The target is a rhodanese protein from Methylococcales, possibly a single domain of it.

Target sequence: MIDVKEDFVLIDAHPTEEYNLAYIDGARHFGFQSNHLGNWEKDVAMPNNPTKEDYRAVLGSDKNKKIVIYCGLTKCGRSHNAASWAKKLGYTNLYRMPGGISAWIDAGYSYKTNLNK

Starting nanobody, numbered sequentially: EVQLQASGGGFVQPGGSLRLSCAASGSLFGVLFIGWFRQAPGKEREFVSAIIIRKNSESYYADSVKGRFTISRDNSKNTVYLQMNSLRAEDTATYYCAPLYNDYSSDDYDYWGQGTQVTVSS

Predicted complex (target, then binder):
Amino acid sequence: MIDVKEDFVLIDAHPTEEYNLAYIDGARHFGFQSNHLGNWEKDVAMPNNPTKEDYRAVLGSDKNKKIVIYCGLTKCGRSHNAASWAKKLGYTNLYRMPGGISAWIDAGYSYKTNLNK
Amino acid sequence: EVQLQASGGGFVQPGGSLRLSCAASGSLFGVLFIGWFRQAPGKEREFVSAIIIRKNSESYYADSVKGRFTISRDNSKNTVYLQMNSLRAEDTATYYCAPLYNDYSSDDYDYWGQGTQVTVSS
Repeated sequence: MIDVKEDFVLIDAHPTEEYNLAYIDGARHFGFQSNHLGNWEKDVAMPNNPTKEDYRAVLGSDKNKKIVIYCGLTKCGRSHNAASWAKKLGYTNLYRMPGGISAWIDAGYSYKTNLNK
Repeated sequence: EVQLQASGGGFVQPGGSLRLSCAASGSLFGVLFIGWFRQAPGKEREFVSAIIIRKNSESYYADSVKGRFTISRDNSKNTVYLQMNSLRAEDTATYYCAPLYNDYSSDDYDYWGQGTQVTVSS
């Protein structure tokens, strides 16, 4: 259960095209590939080759803050990849959202888009 | 695994209409959206339209096609359509349909499949 009043950072792990199509309100964006290879350059799904410091900026300065990460439907390698890298960067309070944005939408909650209806 | 096949392209005069089809073979399990993309020679692929694969479908459009193109879905035929009206020369491209938010698809090219050519010319 996601409580919108609970203080946490929400991360959308989709590539940019999918993020622009649909994201949960308040999510910060940092995309990852579905397969966790343990190589930063191969694991990131963002334009302009962002760095680990760019990811730290998205995650925030408080490494103990609750962070919830999501991506697609029933199986979400991208959120696993995002959480794995956040852990390597010293973040300690990480959660993955099972069922991703699909479960959110199926539960009747609204989503945001950067595209025209 | 899902395979999507785009069809229905052709030659049309400016101001004309075409209807593209995106037929799914296999299951749409794990697919949240189906999107249309297009690519003209020497240009990068660009987003055209997308529709959510859920009961209360919503549709999204690139600025360049809004008001002229309509995406729709026939659940009984497992098919998504792109109705293209008021066509212009700049709509000339190969059109592709692709699954989006597909947990089972490759991050690679393979799920783009074959495109269908649309040519708008006098």

All structures and binding effects here are computed predictions, and none has been measured.

## Trial 1: G30I, Y101S

Binder G30, in CDR1, grazes target L73. Y101, in CDR3, packs against target H14, E18 and I101 and hydrogen-bonds to E18 and A22. Are G30I and Y101S together good or bad for binding?

Result: Bad, by prediction, so the start remains the working design. I30 still only grazes, and S101 keeps just its backbone bond to target E18. The lost ring packing probably matters.

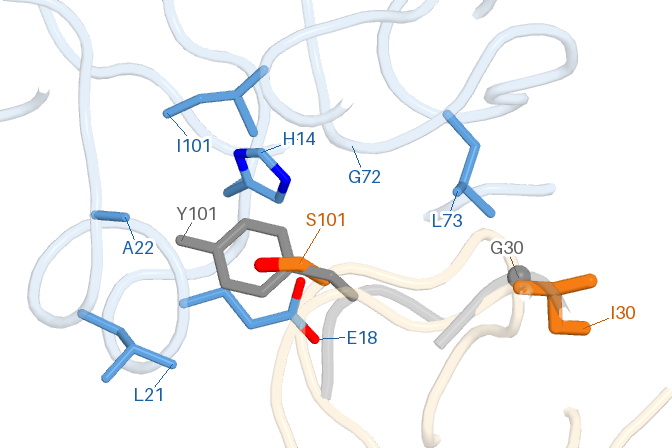
Y101S and G30I near target H14, E18 and L73, with old side chains gray, new ones orange and target residues blue. The close-ups each come from a single predicted structure, whose polar contacts are dashed; the description keeps to bonds found in a majority of the models.

## Trial 2: L32Y, I52R, N102S

Binder L32 rests on target I105, I52 in CDR2 on target I105 and Y111, and N102 has no steady partner. Do L32Y, I52R and N102S make binding tighter or looser?

Result: Tighter, as modelled, and all three enter the working design. Y32 covers target S102, I105 and D106 and hydrogen-bonds to D106. R52 bonds to target Y111, while binder S102 brushes target L73. The added polar contacts may help, but no swap can be credited alone.

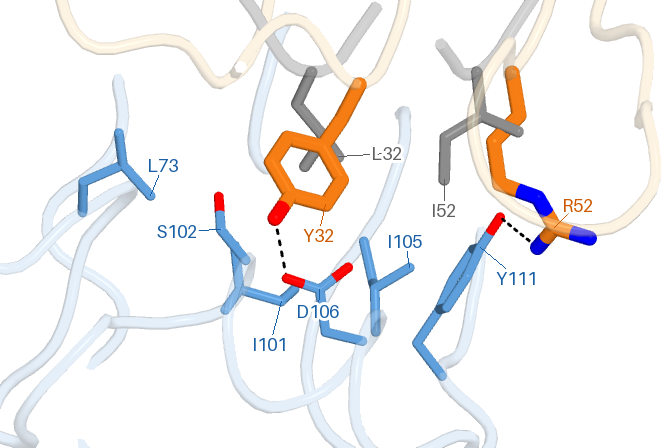
L32Y and I52R beside target I105, D106 and Y111.

## Trial 3: Y101I

Binder Y101 now lies against target H14, E18, L21, A22 and I101. Would you expect Y101I to loosen the hold?

Result: No, the predicted hold tightens, and the swap is kept. Isoleucine packs on target E18, L21 and A22, with a backbone bond to E18. It may fit this patch more comfortably, though the contacts alone do not explain the gain.

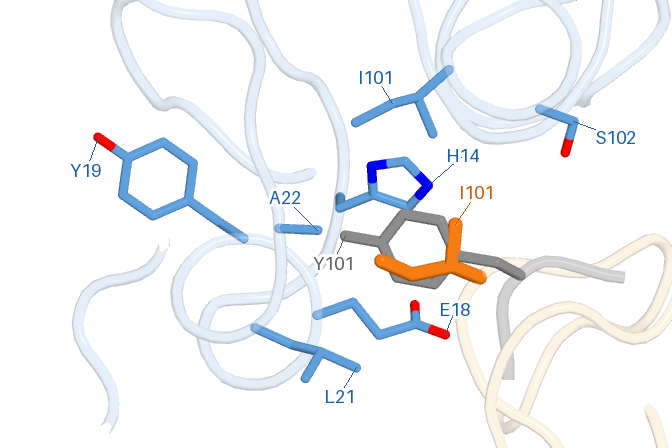
Y101I among target H14, E18, L21 and A22.

## Trial 4: S106D

Binder S106, in CDR3, just reaches target R78. What happens to affinity with S106D?

Result: Predicted affinity holds about steady, and the swap is dropped. The aspartate forms a salt bridge with target R78, perhaps gaining only what it pays to shed water.

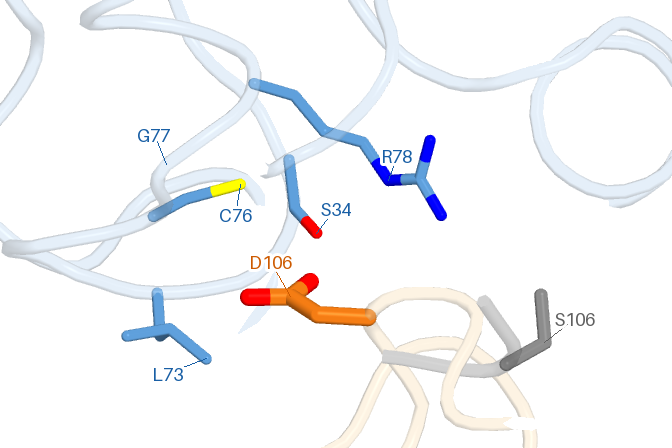
S106D near target R78, with the old binder laid onto the new pose.

## Trial 5: F33I, S106A

Binder F33, in CDR1, sits against target L21, A22, I105 and Y111, while S106 skims target R78. How does a variant with F33I and S106A compare with the working design?

Result: It falls far short in the prediction, with no reliable binding arrangement. Losing the well-packed ring is the likelier cause, though neither swap is isolated.

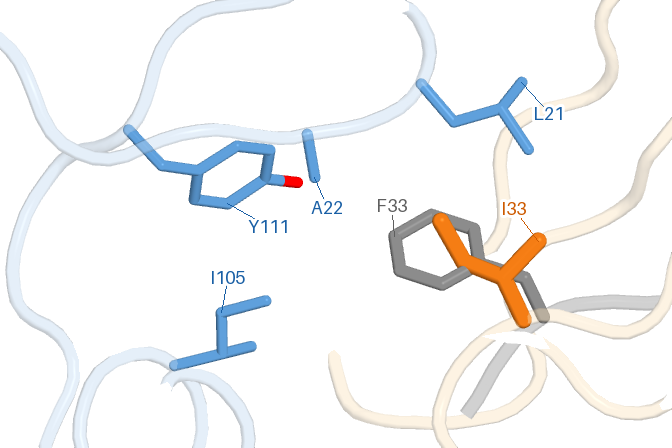
F33I with target L21, A22, I105 and Y111.

## Trial 6: L100H

Binder L100, in CDR3, packs against target E18 and L21. Is L100H good or bad for binding?

Result: Bad, in the model. Histidine retains those neighbors and bonds to the backbone of target E17, but binder I101 loses its backbone bond to target E18. The polar ring may disturb the loop's seating.

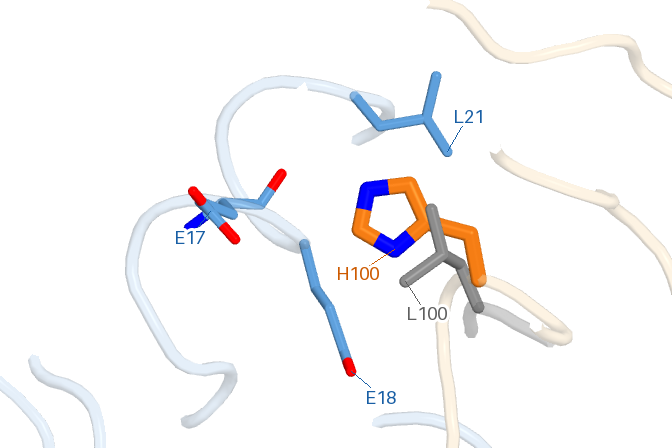
L100H beside target E17, E18 and L21.

## Trial 7: S59F

Binder S59, in CDR2, lies at the fringe of target N116 and K117. Does S59F bind more tightly or more loosely?

Result: Neither; predicted binding is about the same, so serine stays. The ring also makes only glancing contact, apparently finding nothing to bury itself against.

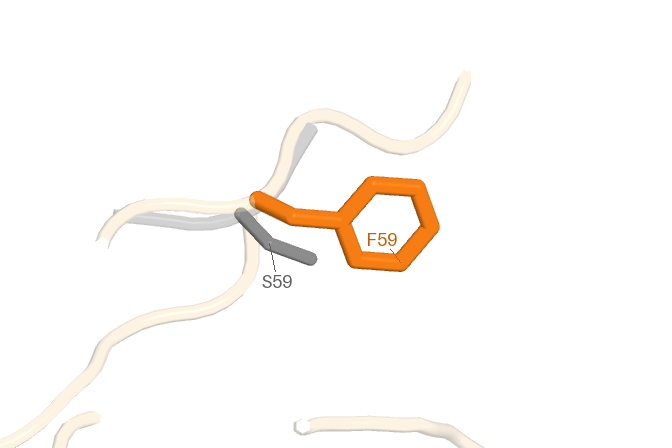
S59F, with no target residue close enough to draw.

## Trial 8: R52W

Binder R52 packs on and hydrogen-bonds to target Y111. Would you expect R52W to loosen the hold?

Result: Yes, the predicted hold loosens greatly. Tryptophan settles on target I105, which binder Y32 and F33 both lose, and F33 also leaves target Y111. The bulky ring seems to crowd out its neighbors.

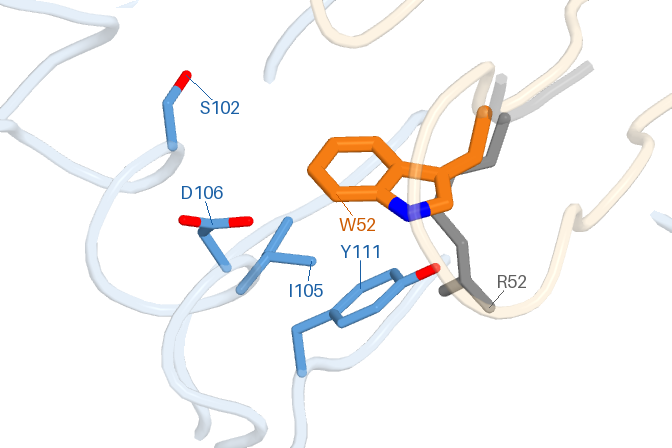
R52W near target I105 and Y111.

## Trial 9: Y32T, F33Y, L100V

Binder Y32 spans target S102, I105 and D106; F33 meets target L21, A22, I105 and Y111; L100 touches target E18 and L21. What happens to affinity with Y32T, F33Y and L100V?

Result: Computed affinity falls. T32 reaches only target S102, Y33 only target L21, and V100 only target E18. New polar bonds elsewhere apparently cannot make up for the thinner hydrophobic packing.

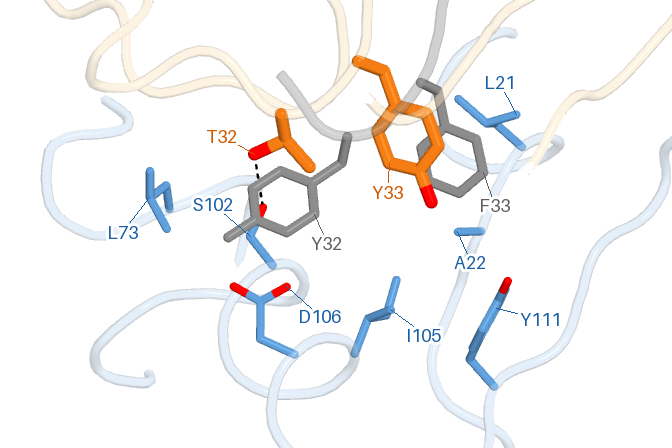
F33Y and Y32T near target L21, S102 and I105.

## Trial 10: F33D

Binder F33 faces the largely nonpolar patch of target L21, A22, I105 and Y111. How does F33D compare with the working design?

Result: It is predicted to be far weaker, and no dependable pose emerges. Aspartate probably fails both by removing the ring and by placing a charge among hydrophobic groups.

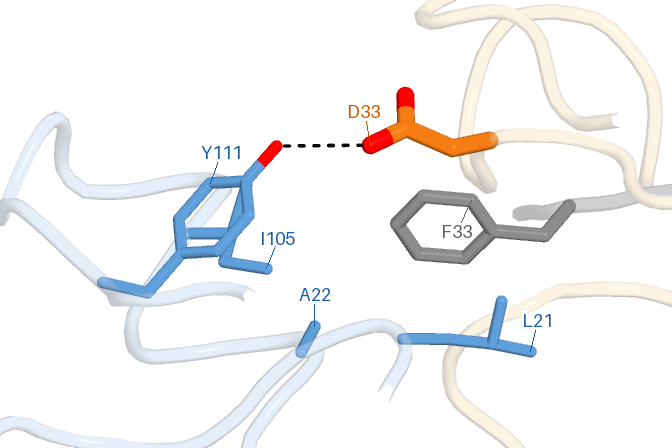
F33D with target L21, A22, I105 and Y111.

## Trial 11: R54N, D107S

Binder R54 forms a salt bridge with target D106. Binder D107 forms one with target R78 and also bonds to target Q33. Are R54N and D107S good or bad for binding?

Result: Bad, as computed. N54 hydrogen-bonds to target D106, while S107 merely skirts target E18 and R78. The lost charge pairing is a plausible cause, though the two effects cannot be separated.

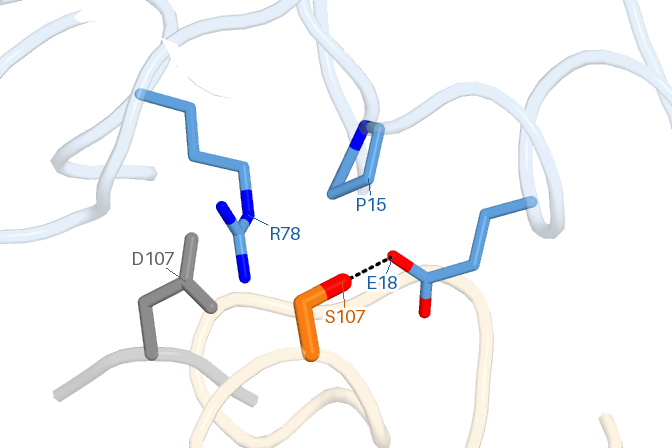
D107S near target E18 and R78, with the old binder laid onto the new pose.

## Trial 12: Y32L, K55R, I101S

Binder Y32 and K55 both hydrogen-bond to target D106, and binder I101 packs on target E18, L21 and A22. Do Y32L, K55R and I101S tighten or loosen binding?

Result: Predicted binding is much looser. L32 and R55 contact target I105 but let go of D106, and S101 scarcely meets the target. Weakening two patches at once may explain the size of the drop.

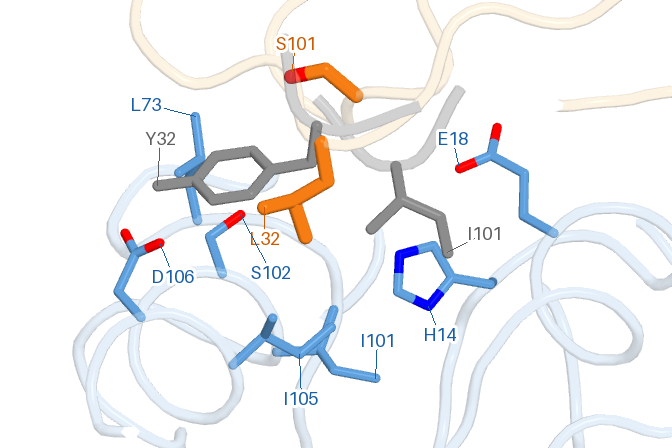
Y32L and I101S near target E18, I105 and D106.

## Trial 13: Y32L, R52L, I101S

Binder Y32 bonds to target D106 and R52 to target Y111, while binder I101 covers target E18, L21 and A22. Would you expect Y32L, R52L and I101S to loosen the hold?

Result: Yes, the modelled hold loosens. L32 packs on target S102 and I105 without a hydrogen bond, L52 hardly reaches target Y111, and S101 keeps only its backbone bond. Lost bonding and packing probably both contribute.

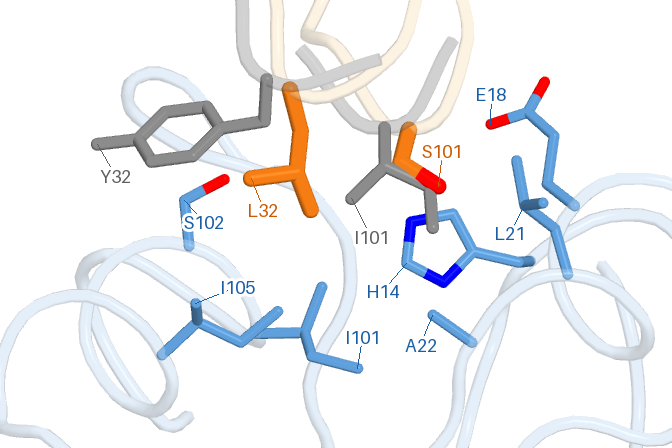
I101S and Y32L near target E18, L21 and I105.

## Trial 14: S102G, S106Y

Binder S102 has no lasting target contact, and S106 only brushes target R78. What happens to affinity with S102G and S106Y?

Result: Predicted affinity rises, and both swaps join the working design. The backbone of G102 bonds to target L73 and S102, while Y106 lies across target P15, E17 and E18. Glycine may let the loop approach closely as tyrosine covers fresh surface; their shares are unknown.

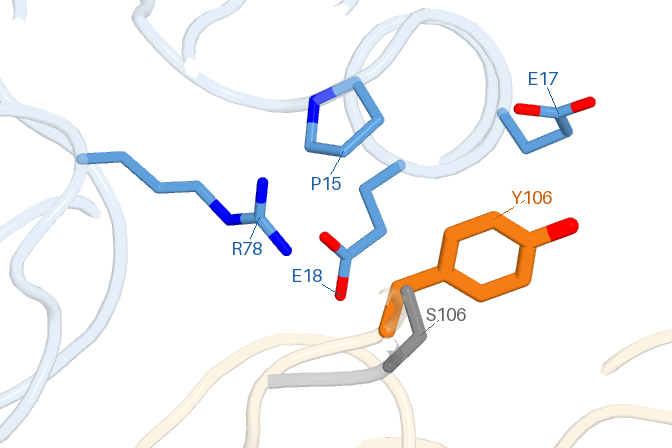
S106Y beside target P15, E17, E18 and R78.

## Trial 15: F33Y

Binder F33 now packs on target L21, A22 and I105. How does F33Y alone compare with the working design?

Result: It falls far short in predicted affinity. Y33 bonds to target Y111 but leaves I105. Binder Y60 loses its own bond to target Y111, and framework contacts with target N116 thin out. The added hydroxyl seems to upset a close fit.

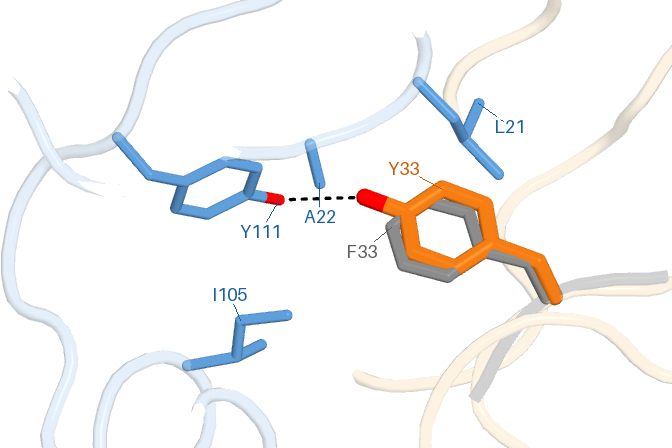
F33Y among target L21, A22, I105 and Y111.

## Trial 16: K55R, I101N, G102D

Binder K55 touches target I105 and D106, binder I101 packs on target E18 and L21, and G102 bonds to target L73 and S102. Are K55R, I101N and G102D good or bad for binding?

Result: Very bad, by prediction. R55 keeps most of lysine's contacts, N101 trades packing for a bond to target H14, and D102 loses glycine's bonds. Binder S105 and D107 also release target R78, suggesting that CDR3 is displaced.

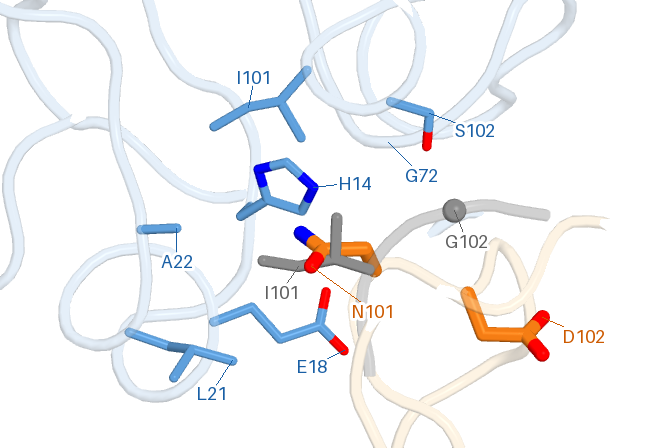
I101N and G102D near target H14, E18 and S102.

## Trial 17: I101H

Binder I101 rests on target E18 and L21. Does I101H bind more tightly or more loosely?

Result: Neither, as modelled, so isoleucine stays. Histidine packs on target H14, E18 and A22 and bonds to H14 and E18. Those gains may be offset as binder Y106 leaves target P15 and D107 loses its salt bridge.

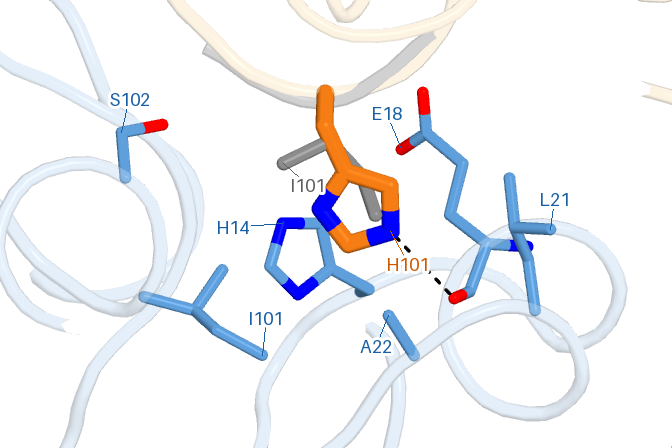
I101H among target H14, E18 and A22.

## Trial 18: S59D

Binder S59 makes only passing contact with target N116 and K117. Would you expect S59D to loosen the hold?

Result: No, the predicted hold is about unchanged, and serine stays. Aspartate forms no salt bridge with target K117. Like phenylalanine, it seems too peripheral to matter.

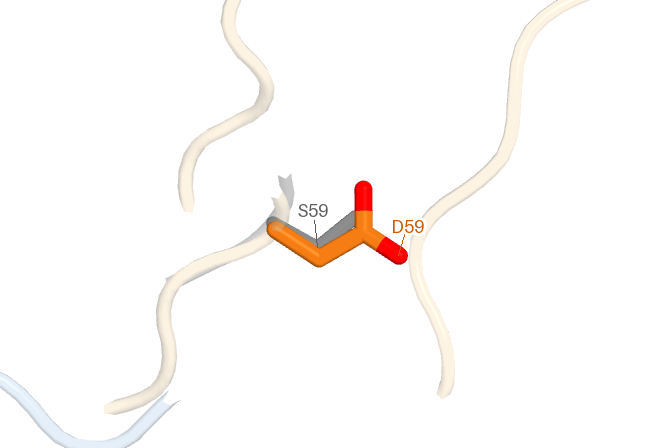
S59D, with no target residue near enough to draw.

## Trial 19: R54F

Binder R54, in CDR2, pairs with target D106. What happens to affinity with R54F?

Result: Predicted affinity falls, and arginine stays. The ring packs against target D106 but cannot balance its charge, which suggests that the salt bridge matters.

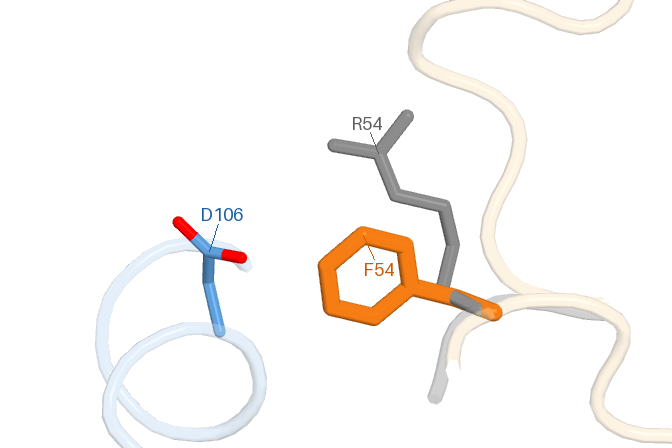
R54F beside target D106.

## What this target wants

The best design comes from trial 14. It carries L32Y, I52R, Y101I, N102G and S106Y, and is predicted, with a confidently modelled interface, to bind far better than the start.

Final sequence: EVQLQASGGGFVQPGGSLRLSCAASGSLFGVYFIGWFRQAPGKEREFVSAIRIRKNSESYYADSVKGRFTISRDNSKNTVYLQMNSLRAEDTATYYCAPLIGDYSYDDYDYWGQGTQVTVSS

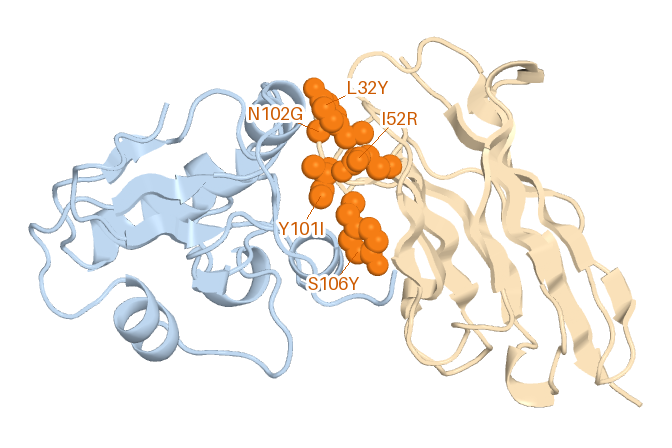
The final complex, with the target pale blue, the binder pale orange and side chains that differ from the start as orange spheres.

The predictions favor phenylalanine at binder position 33, against target L21, A22 and I105. Around it they favor side chains that reach polar partners: Y32, K55 and positively charged R54 for target D106, and R52 for target Y111. Of these four, only R52 and R54 are tested singly.

In CDR3, they favor L100 and a side chain that packs well at 101, isoleucine or histidine, over the target helix bearing E18 and L21. G102 and Y106 are favored as a pair, and D107 supplies a negative charge for target R78. Framework residues F47, Y60, Y61, D63 and K66 hold the target's C-terminal stretch, although no swap tests them.

The predictions discourage replacing F33, even with tyrosine, along with tryptophan at 52, histidine at 100 and loss of the charge at 54. Every variant with serine or asparagine at 101 also fares worse, though always alongside other swaps. Neither swap at 59 nor an extra salt bridge from 106 brings a predicted gain.